The target is prefoldin subunit 3 from Parachela.

Target sequence: MNVGLAMLPSIDAEVEELVKICGPQGIRKSNPLNKEEMVEKIVTVNALNSVASAQETVALAWKDIEANVQMKRARIRSLLYHWEAVLRTVQELRKNSESERTVRYVIGHQMQARASVTPDGRVVLDIGANIYVDFSYDEAEERLRGALEMGEKSALKLLSCYEECKRNIVTSDINISQLHNYSVEMRATLMKTAS

Starting nanobody, numbered sequentially along the chain: QVQLVESGGGLVQAGGSLRLSCAASGRNLALFDMAWFRQAPGKEREFVAAVDWDGDTDYADSVKGRFTISRDNAKNTVFLQMNSLKPEDTAVYYCAANFFIRGLGRGREPRYWGQGTQVTVSS

The predicted pose of the binder on its target:
């Protein structure tokens, strides 16, 4: 019952890569600037522009990662939805003790699951890539539950990554706003001196 | 069945406010689209509000601007803040959940339901 399970190792690898990127040893984090530190360390227009440019660069990097994370969250959610639907269908087929029956289901992107009940109580599932595998009801149910468990773990990891992306983007936007306000103050001071 | 438990219902005067809570056990609600439905006596169950997995919200026209749906993933809880309540809001309110129920109450039936909480708004 490897329904979409051939994709799980690839999905796990992609998710683990994003977890590393979003983790402490990954992409540069945005830390809040405070007014006292900013005024003490940023004393020229050139220094201010350099810090602002760095903040914009960090924000753009996190936005790119956020887009990737959101795309993978959408994909895993679609898989979880369809795996749960197939599991429910397998459970219903088990309850119906017919000799043989073919049922069509939609799995993901216009894919269809064909399930047949045989005299020995087995189910044939299309696991993707046009591979059809014969399972007992117990085997099918066990593998689908395993896929759901692994997929839910991946979805929760992606959610954590998404929250980290938002935190860093918001922090960068706040820092940029504070630098803008400081720039106005600095310019006002320079205009007074020059006049 | 997945355990969704509503609370916060009760009797309130028109113009008043109530906050409903829906706590989940056994599953992480961060993975679900969440919704509130209601059923008044003698009427069909109707959609009230939804919040999807991205945090995007949707409301029935009859409650827009008065009701706010929100979620607290740390507490595994969904809320419905109901302000400016009217007697026609009187109903049993149900919490509902599903992985893919975008457009809730518009052709997709939630898989998981709570037992409901009574809200009564007096004139």
């Amino acid at each position: 019952m490897n329904v979409g399970l051939a994709m799980l190792p690839s999905i796990d690898a992609e998710v683990e890569e994003l977890v590393k990127i979003c983790g402490p040893q990954g992409i540069r984090k945005s830390n809040p600037l405070n007014k006292e530190e900013m005024v003490e360390k940023i004393v020229t227009v050139n220094a201010l522009n350099s810090v602002a440019s760095a903040q914009e660069t960090v924000a753009l990097a996190w936005k790119d990662i956020e887009a990737n994370v959101q795309m993978k969250r959408a994909r895993i959610r679609s898989l979880l939805y369809h795996w749960e639907a197939v599991l429910r269908t397998v459970q219903e087929l088990r309850k119906n003790s017919e000799s043989e029956r073919t049922v069509r289901y939609v799995i993901g992107h216009q894919m269809q699951a064909r399930a047949s009940v045989t005299p020995d109580g087995r189910v044939v599932l299309d696991i993707g890539a046009n591979i059809y595998v014969d399972f007992s009801y117990d085997e099918a149910e066990e593998r689908l539950r395993g896929a759901l468990e692994m997929g839910e773990k991946s979805a929760l990891k992606l959610l954590s990554c998404y929250e980290e992306c938002k935190r860093n983007i918001v922090t960068s936007d706040i820092n940029i706003s504070q630098l803008h306000n400081y720039s106005v103050e600095m310019r006002a001071t320079l205009m007074k001196t020059a006049s | 069945q997945v355990q969704l438990v509503e609370s916060g219902g009760g009797l309130v005067q028109a113009g008043g406010s109530l906050r409903l809570s829906c706590a989940a056990s056994g599953r992480n609600l961060a993975l679900f689209d969440m919704a509130w439905f209601r059923q008044a006596p003698g009427k069909e169950r109707e959609f009230v509000a939804a919040v999807d997995w991205d945090g995007d919200t949707d409301y029935a026209d009859s409650v827009k601007g008065r009701f706010t749906i929100s979620r607290d993933n740390a507490k595994n809880t969904v809320f419905l803040q109901m302000n400016s309540l009217k007697p026609e809001d009187t109903a049993v309110y149900y919490c509902a959940a599903n992985f893919f129920i975008r457009g809730l109450g518009r052709g997709r039936e939630p898989r998981y339901w709570g037992q409901g909480t009574q809200v009564t708004v007096s004139s």

All structures and outcomes here are computed from models of the binding interface, not measured.

## Variant 1

Problem: With the starting nanobody as the reference, what does L31Y/F99E/Y112H do?

Solution: It is predicted to bind more weakly, and cannot be placed reliably. In the reference, L31 in CDR1 rests on target E152, A155 and L156. In CDR3, F99 lies against target Y81 and E84, and Y112 hydrogen-bonds to E84. A glutamate near E84 may be repelled, but no mutation is isolated.

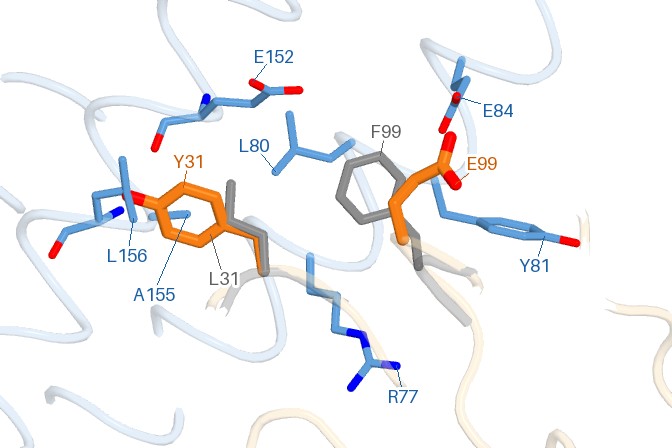
L31Y and F99E, overlaid on the earlier pose near target Y81, E84 and L156, with old side chains gray, new ones orange and target residues blue. These views use one predicted model apiece and draw its polar contacts as dashes; the description keeps to bonds found in a majority of the models.

## Variant 2

Problem: How does L31M fare alone?

Solution: It is expected to hurt, leaving the pose uncertain. Branched leucine may fit against target E152, A155 and L156 better than the more flexible methionine.

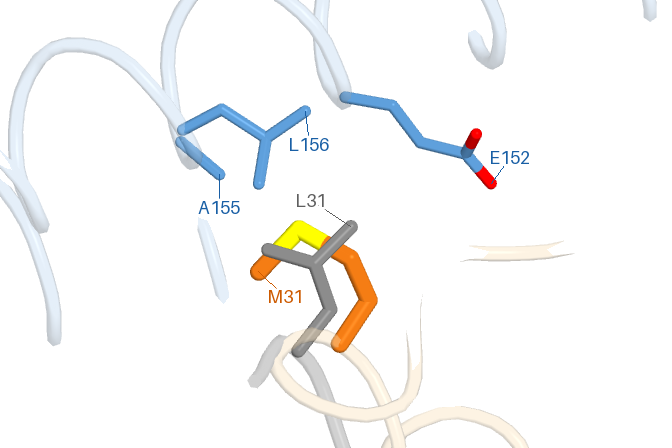
L31M beside target E152, A155 and L156.

## Variant 3

Problem: What follows from D54N in CDR2?

Solution: The variant is predicted to bind more tightly and becomes the reference. D54 forms a salt bridge with target R73, whereas N54 hydrogen-bonds to both R73 and Q70. The backbone hydrogen bond between binder L31 and target R77 is also new. An amide both donates and accepts hydrogen bonds, which may suit this spot better than a charge.

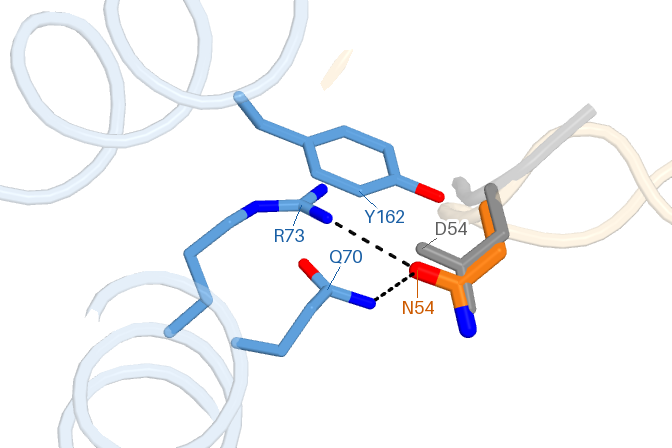
D54N with target Q70, R73 and Y162.

## Variant 4

Problem: Does W53F in CDR2 help or hurt?

Solution: Weaker binding is predicted. Phenylalanine keeps the backbone hydrogen bond to target R73 and the packing on R73 and R77, but no longer reaches A74. The smaller ring probably gives up surface without adding anything polar.

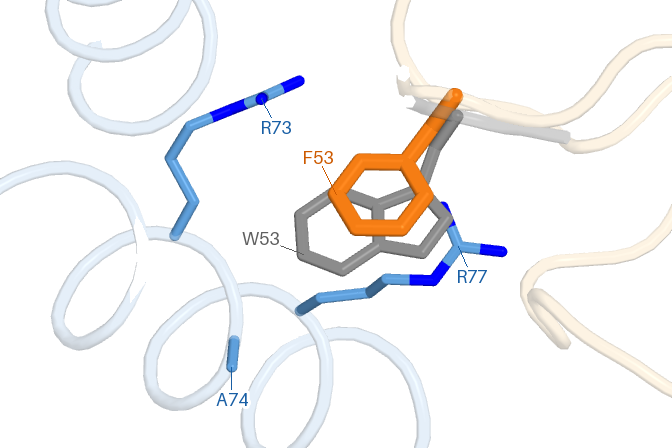
W53F against target R73, A74 and R77.

## Variant 5

Problem: What is the effect of A30M in CDR1?

Solution: It is expected to hurt greatly, and no dependable pose emerges. A30 only grazes target L159, so its contacts explain little. There may be no room for a longer side chain.

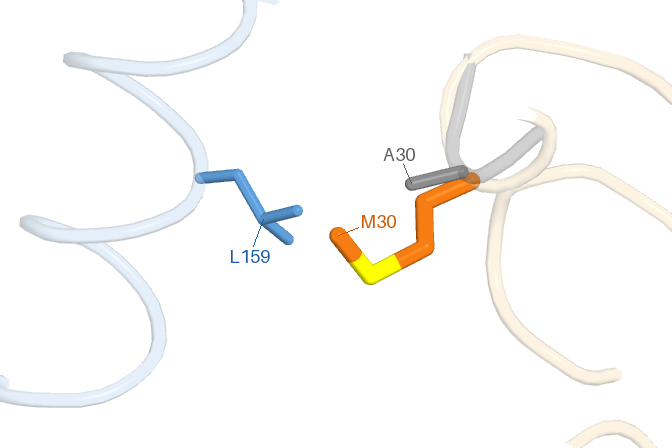
A30M near target L159.

## Variant 6

Problem: How does A30S/W53Y/N54D compare with the reference?

Solution: It is predicted to bind far more weakly, with an unresolved pose. It gives up the amide that bonds to target Q70 and R73, shrinks the ring beside A74 and puts a hydroxyl near L159. Reversing D54N plausibly contributes, though the effects cannot be separated.

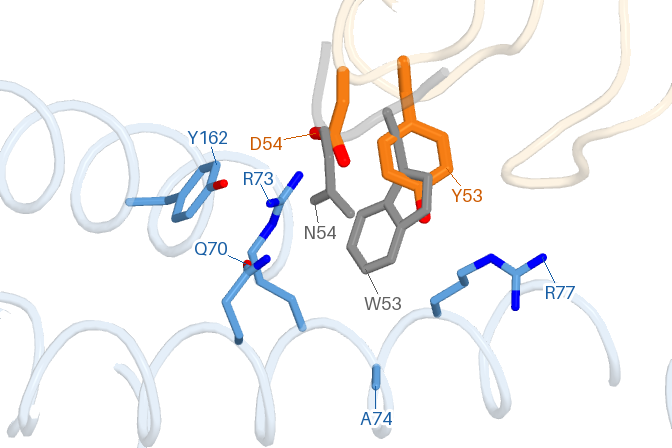
W53Y and N54D with target Q70, R73, A74 and R77.

## Variant 7

Problem: What does R111A in CDR3 do?

Solution: Predicted binding is essentially unchanged, and the reference stays. R111 lies against target R88, pairing like charges, while alanine makes no lasting contact. Lost packing and relieved repulsion may cancel.

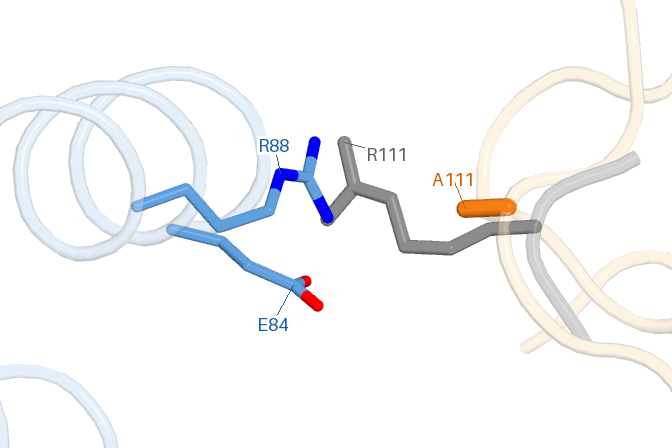
R111A near target E84 and R88.

## Variant 8

Problem: And R111W at the same position?

Solution: This mutation is expected to help, and it joins the reference. Tryptophan spreads across target Y81, E84, A85 and R88. Since removing the charge with alanine makes no difference, the gain probably comes from the broad ring covering this helix face.

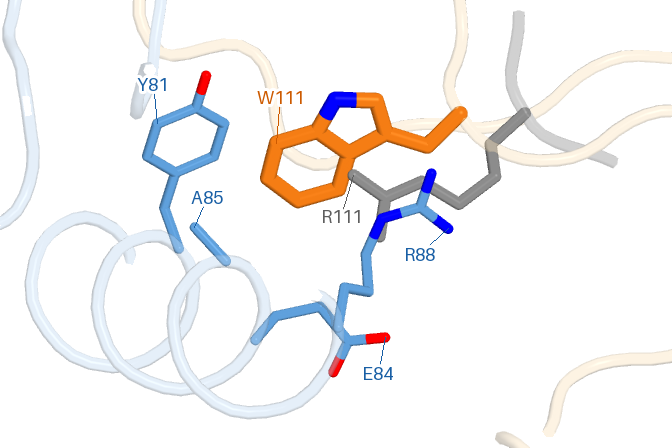
W111 replacing arginine beside target Y81, E84, A85 and R88.

## Variant 9

Problem: What happens with D33L in CDR1?

Solution: Much weaker binding is predicted. The salt bridge from D33 to target R77 gives way to a glancing touch, and binder R27 stops packing on target E152. Leucine cannot offset the arginine's charge, which likely explains the cost.

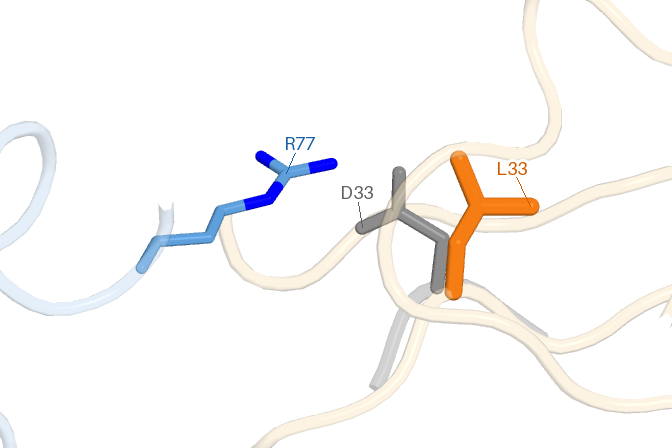
D33L next to target R77.

## Variant 10

Problem: How does an aromatic ring fare there, in D33F?

Solution: The variant is predicted to bind more weakly. F33 finds no stable partner, binder W53 leaves target A74, and binder N54 loses its bond to target Q70. The salt bridge to R77 may also help position CDR2.

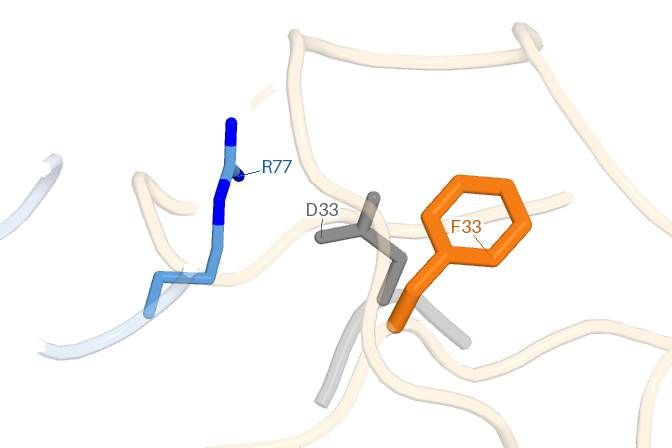
D33F next to target R77.

## Variant 11

Problem: What does W53E/F99Y/R108N do across CDR2 and CDR3?

Solution: Tighter binding is predicted, and all three mutations enter the reference. E53 gives up tryptophan's packing on target R73 and A74 but forms a salt bridge with R77. Where F99 contacts only target Y81, Y99 also packs on L80 and E84, hydrogen-bonds to E84 and E152, and makes a backbone hydrogen bond with R77. Position 108 trades target H109 for packing on Y81. The new charge pair and hydroxyl look well matched, but none can be credited alone.

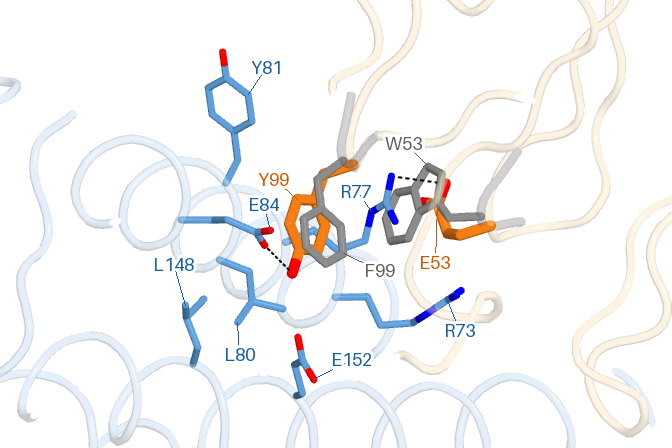
F99Y and W53E among target R73, R77, L80, Y81, E84 and E152.

## Variant 12

Problem: Is F32M/D33A/E53D likely to help or hurt?

Solution: It is expected to hurt. In CDR1, M32 and A33 both disengage from target R77, and binder Y99 loses its backbone bond to that residue. D53 forms salt bridges with target R73 and R77, apparently without compensating. The outcome fits the other D33 replacements, though it does not isolate that position.

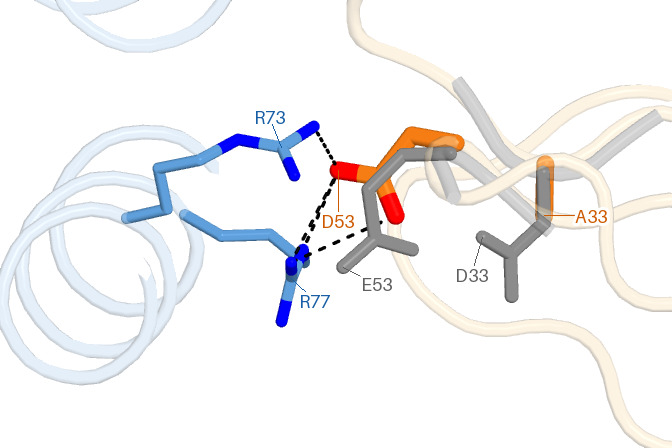
E53D and D33A with target R73 and R77.

## Variant 13

Problem: How does A30W/N54T/W111N fare?

Solution: It is predicted to bind far more weakly, and its placement is unreliable. It adds bulk near target L156 and L159, removes the amide bonded to Q70 and R73, and takes the large ring off Y81 and R88. Any of these could contribute.

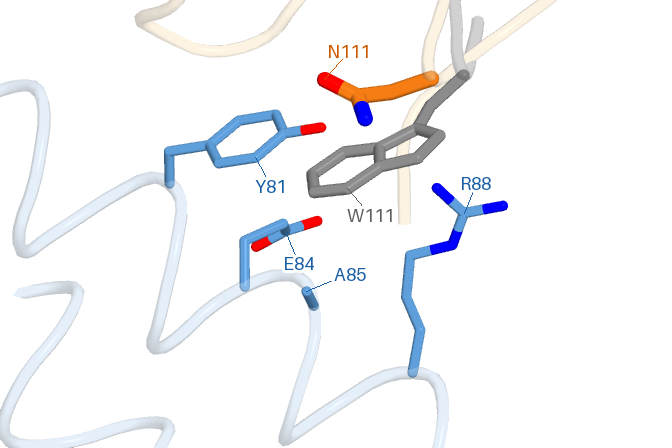
W111N beside target Y81, E84, A85 and R88.

## Variant 14

Problem: What results from R27F/Y99H/W111Y?

Solution: A large loss in binding is predicted, with no trustworthy pose. In the reference, R27 of CDR1 forms salt bridges with target E84 and E152, which also accept hydrogen bonds from Y99. Changing both may leave these acids poorly partnered, while the smaller ring at 111 may cover less surface.

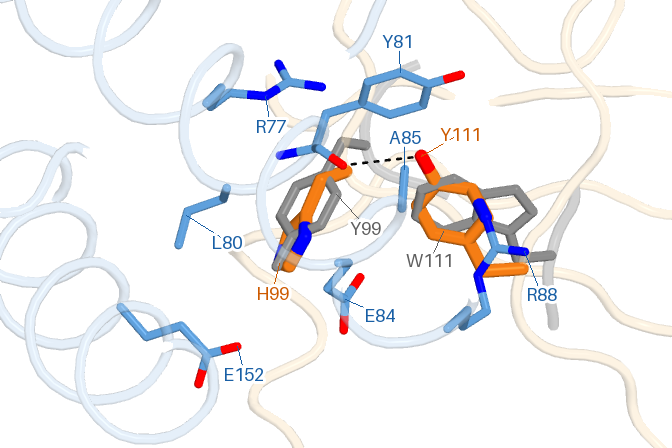
Y99H and W111Y near target Y81, E84, R88 and E152.

## Variant 15

Problem: What does F32S do by itself?

Solution: The mutation is expected to hurt. F32 only brushes target R77 and serine makes no persistent contact, yet binder N54 loses its hydrogen bond to target Q70, as does Y99 to E84. The ring may support the binding loops from within.

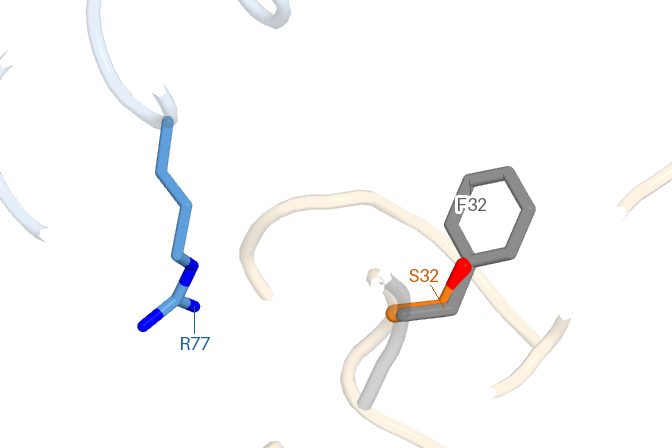
F32S near target R77.

## Variant 16

Problem: How does N28V/F100R/N108F compare?

Solution: Binding is predicted to be far weaker. V28 in CDR1 still rests on target L156, but R100 in CDR3 abandons phenylalanine's packing on R77, S78 and Y81. F108 hardly reaches Y81, and binder Y99 loses its bond to target E84. Placing a positive charge beside R77 is a plausible cause, though not an isolated one.

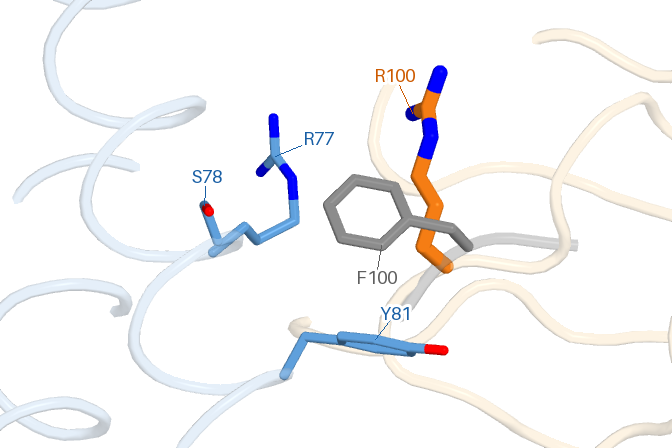
F100R with target R77, S78 and Y81.

## Variant 17

Problem: What is the effect of R27K/E53D/F100Y?

Solution: It is predicted to bind more weakly. K27 keeps the salt bridge to target E152 but not to E84. D53 pairs with target R73 and R77 but loses the backbone bond to R73. Y100 hydrogen-bonds to the backbone of target A74 and leaves Y81, which binder N98 now touches. Binder Y99 loses its hydrogen bond to E84, and Y112 its packing there, so poorer engagement of this acid may outweigh the new contacts.

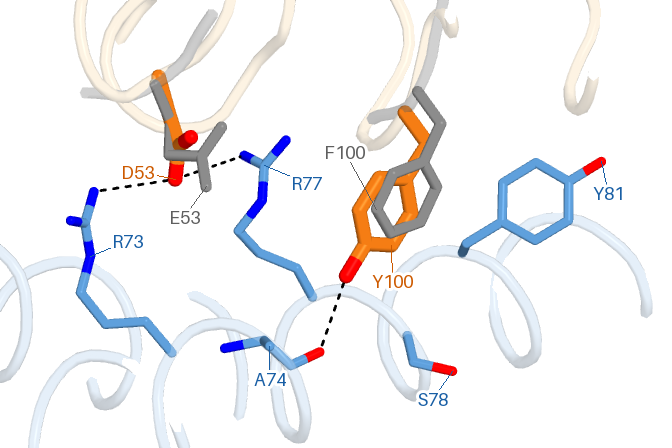
F100Y and E53D with target R73, A74, R77, S78 and Y81.

## The resulting design

The best design is variant 11, carrying W53E/D54N/F99Y/R108N/R111W. It is predicted to bind far more tightly than the starting nanobody, with moderate confidence in the modelled interface.

Final sequence: QVQLVESGGGLVQAGGSLRLSCAASGRNLALFDMAWFRQAPGKEREFVAAVDENGDTDYADSVKGRFTISRDNAKNTVFLQMNSLKPEDTAVYYCAANYFIRGLGRGNEPWYWGQGTQVTVSS

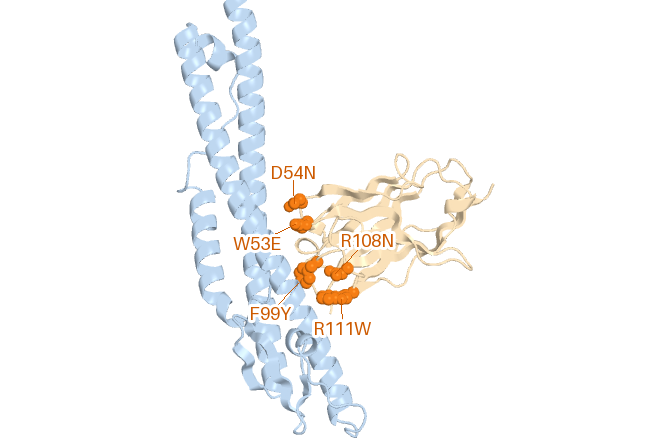
The final complex, with the target pale blue, the binder pale orange and side chains that differ from the start as orange spheres.

## What the target wants

The predictions favor acidic partners for target R77, above all binder D33, joined by E53. Near target Q70 and R73 they prefer the neutral amide of N54 to aspartate. The helix face around target Y81 suits aromatic side chains at binder 99, 100 and 111, with the clearest evidence for W111. Target E84 and E152 are served by R27 and the hydrogen-bond donor Y99, with Y112 also bonding to E84, although these positions are tested only in combination.

In CDR1, the models favor keeping A30 small, L31 against target A155 and L156, and the ring of F32. They argue against hydrophobic replacements for D33 and, less directly, against a positive charge at 100 or changes that strip E84 of its partners.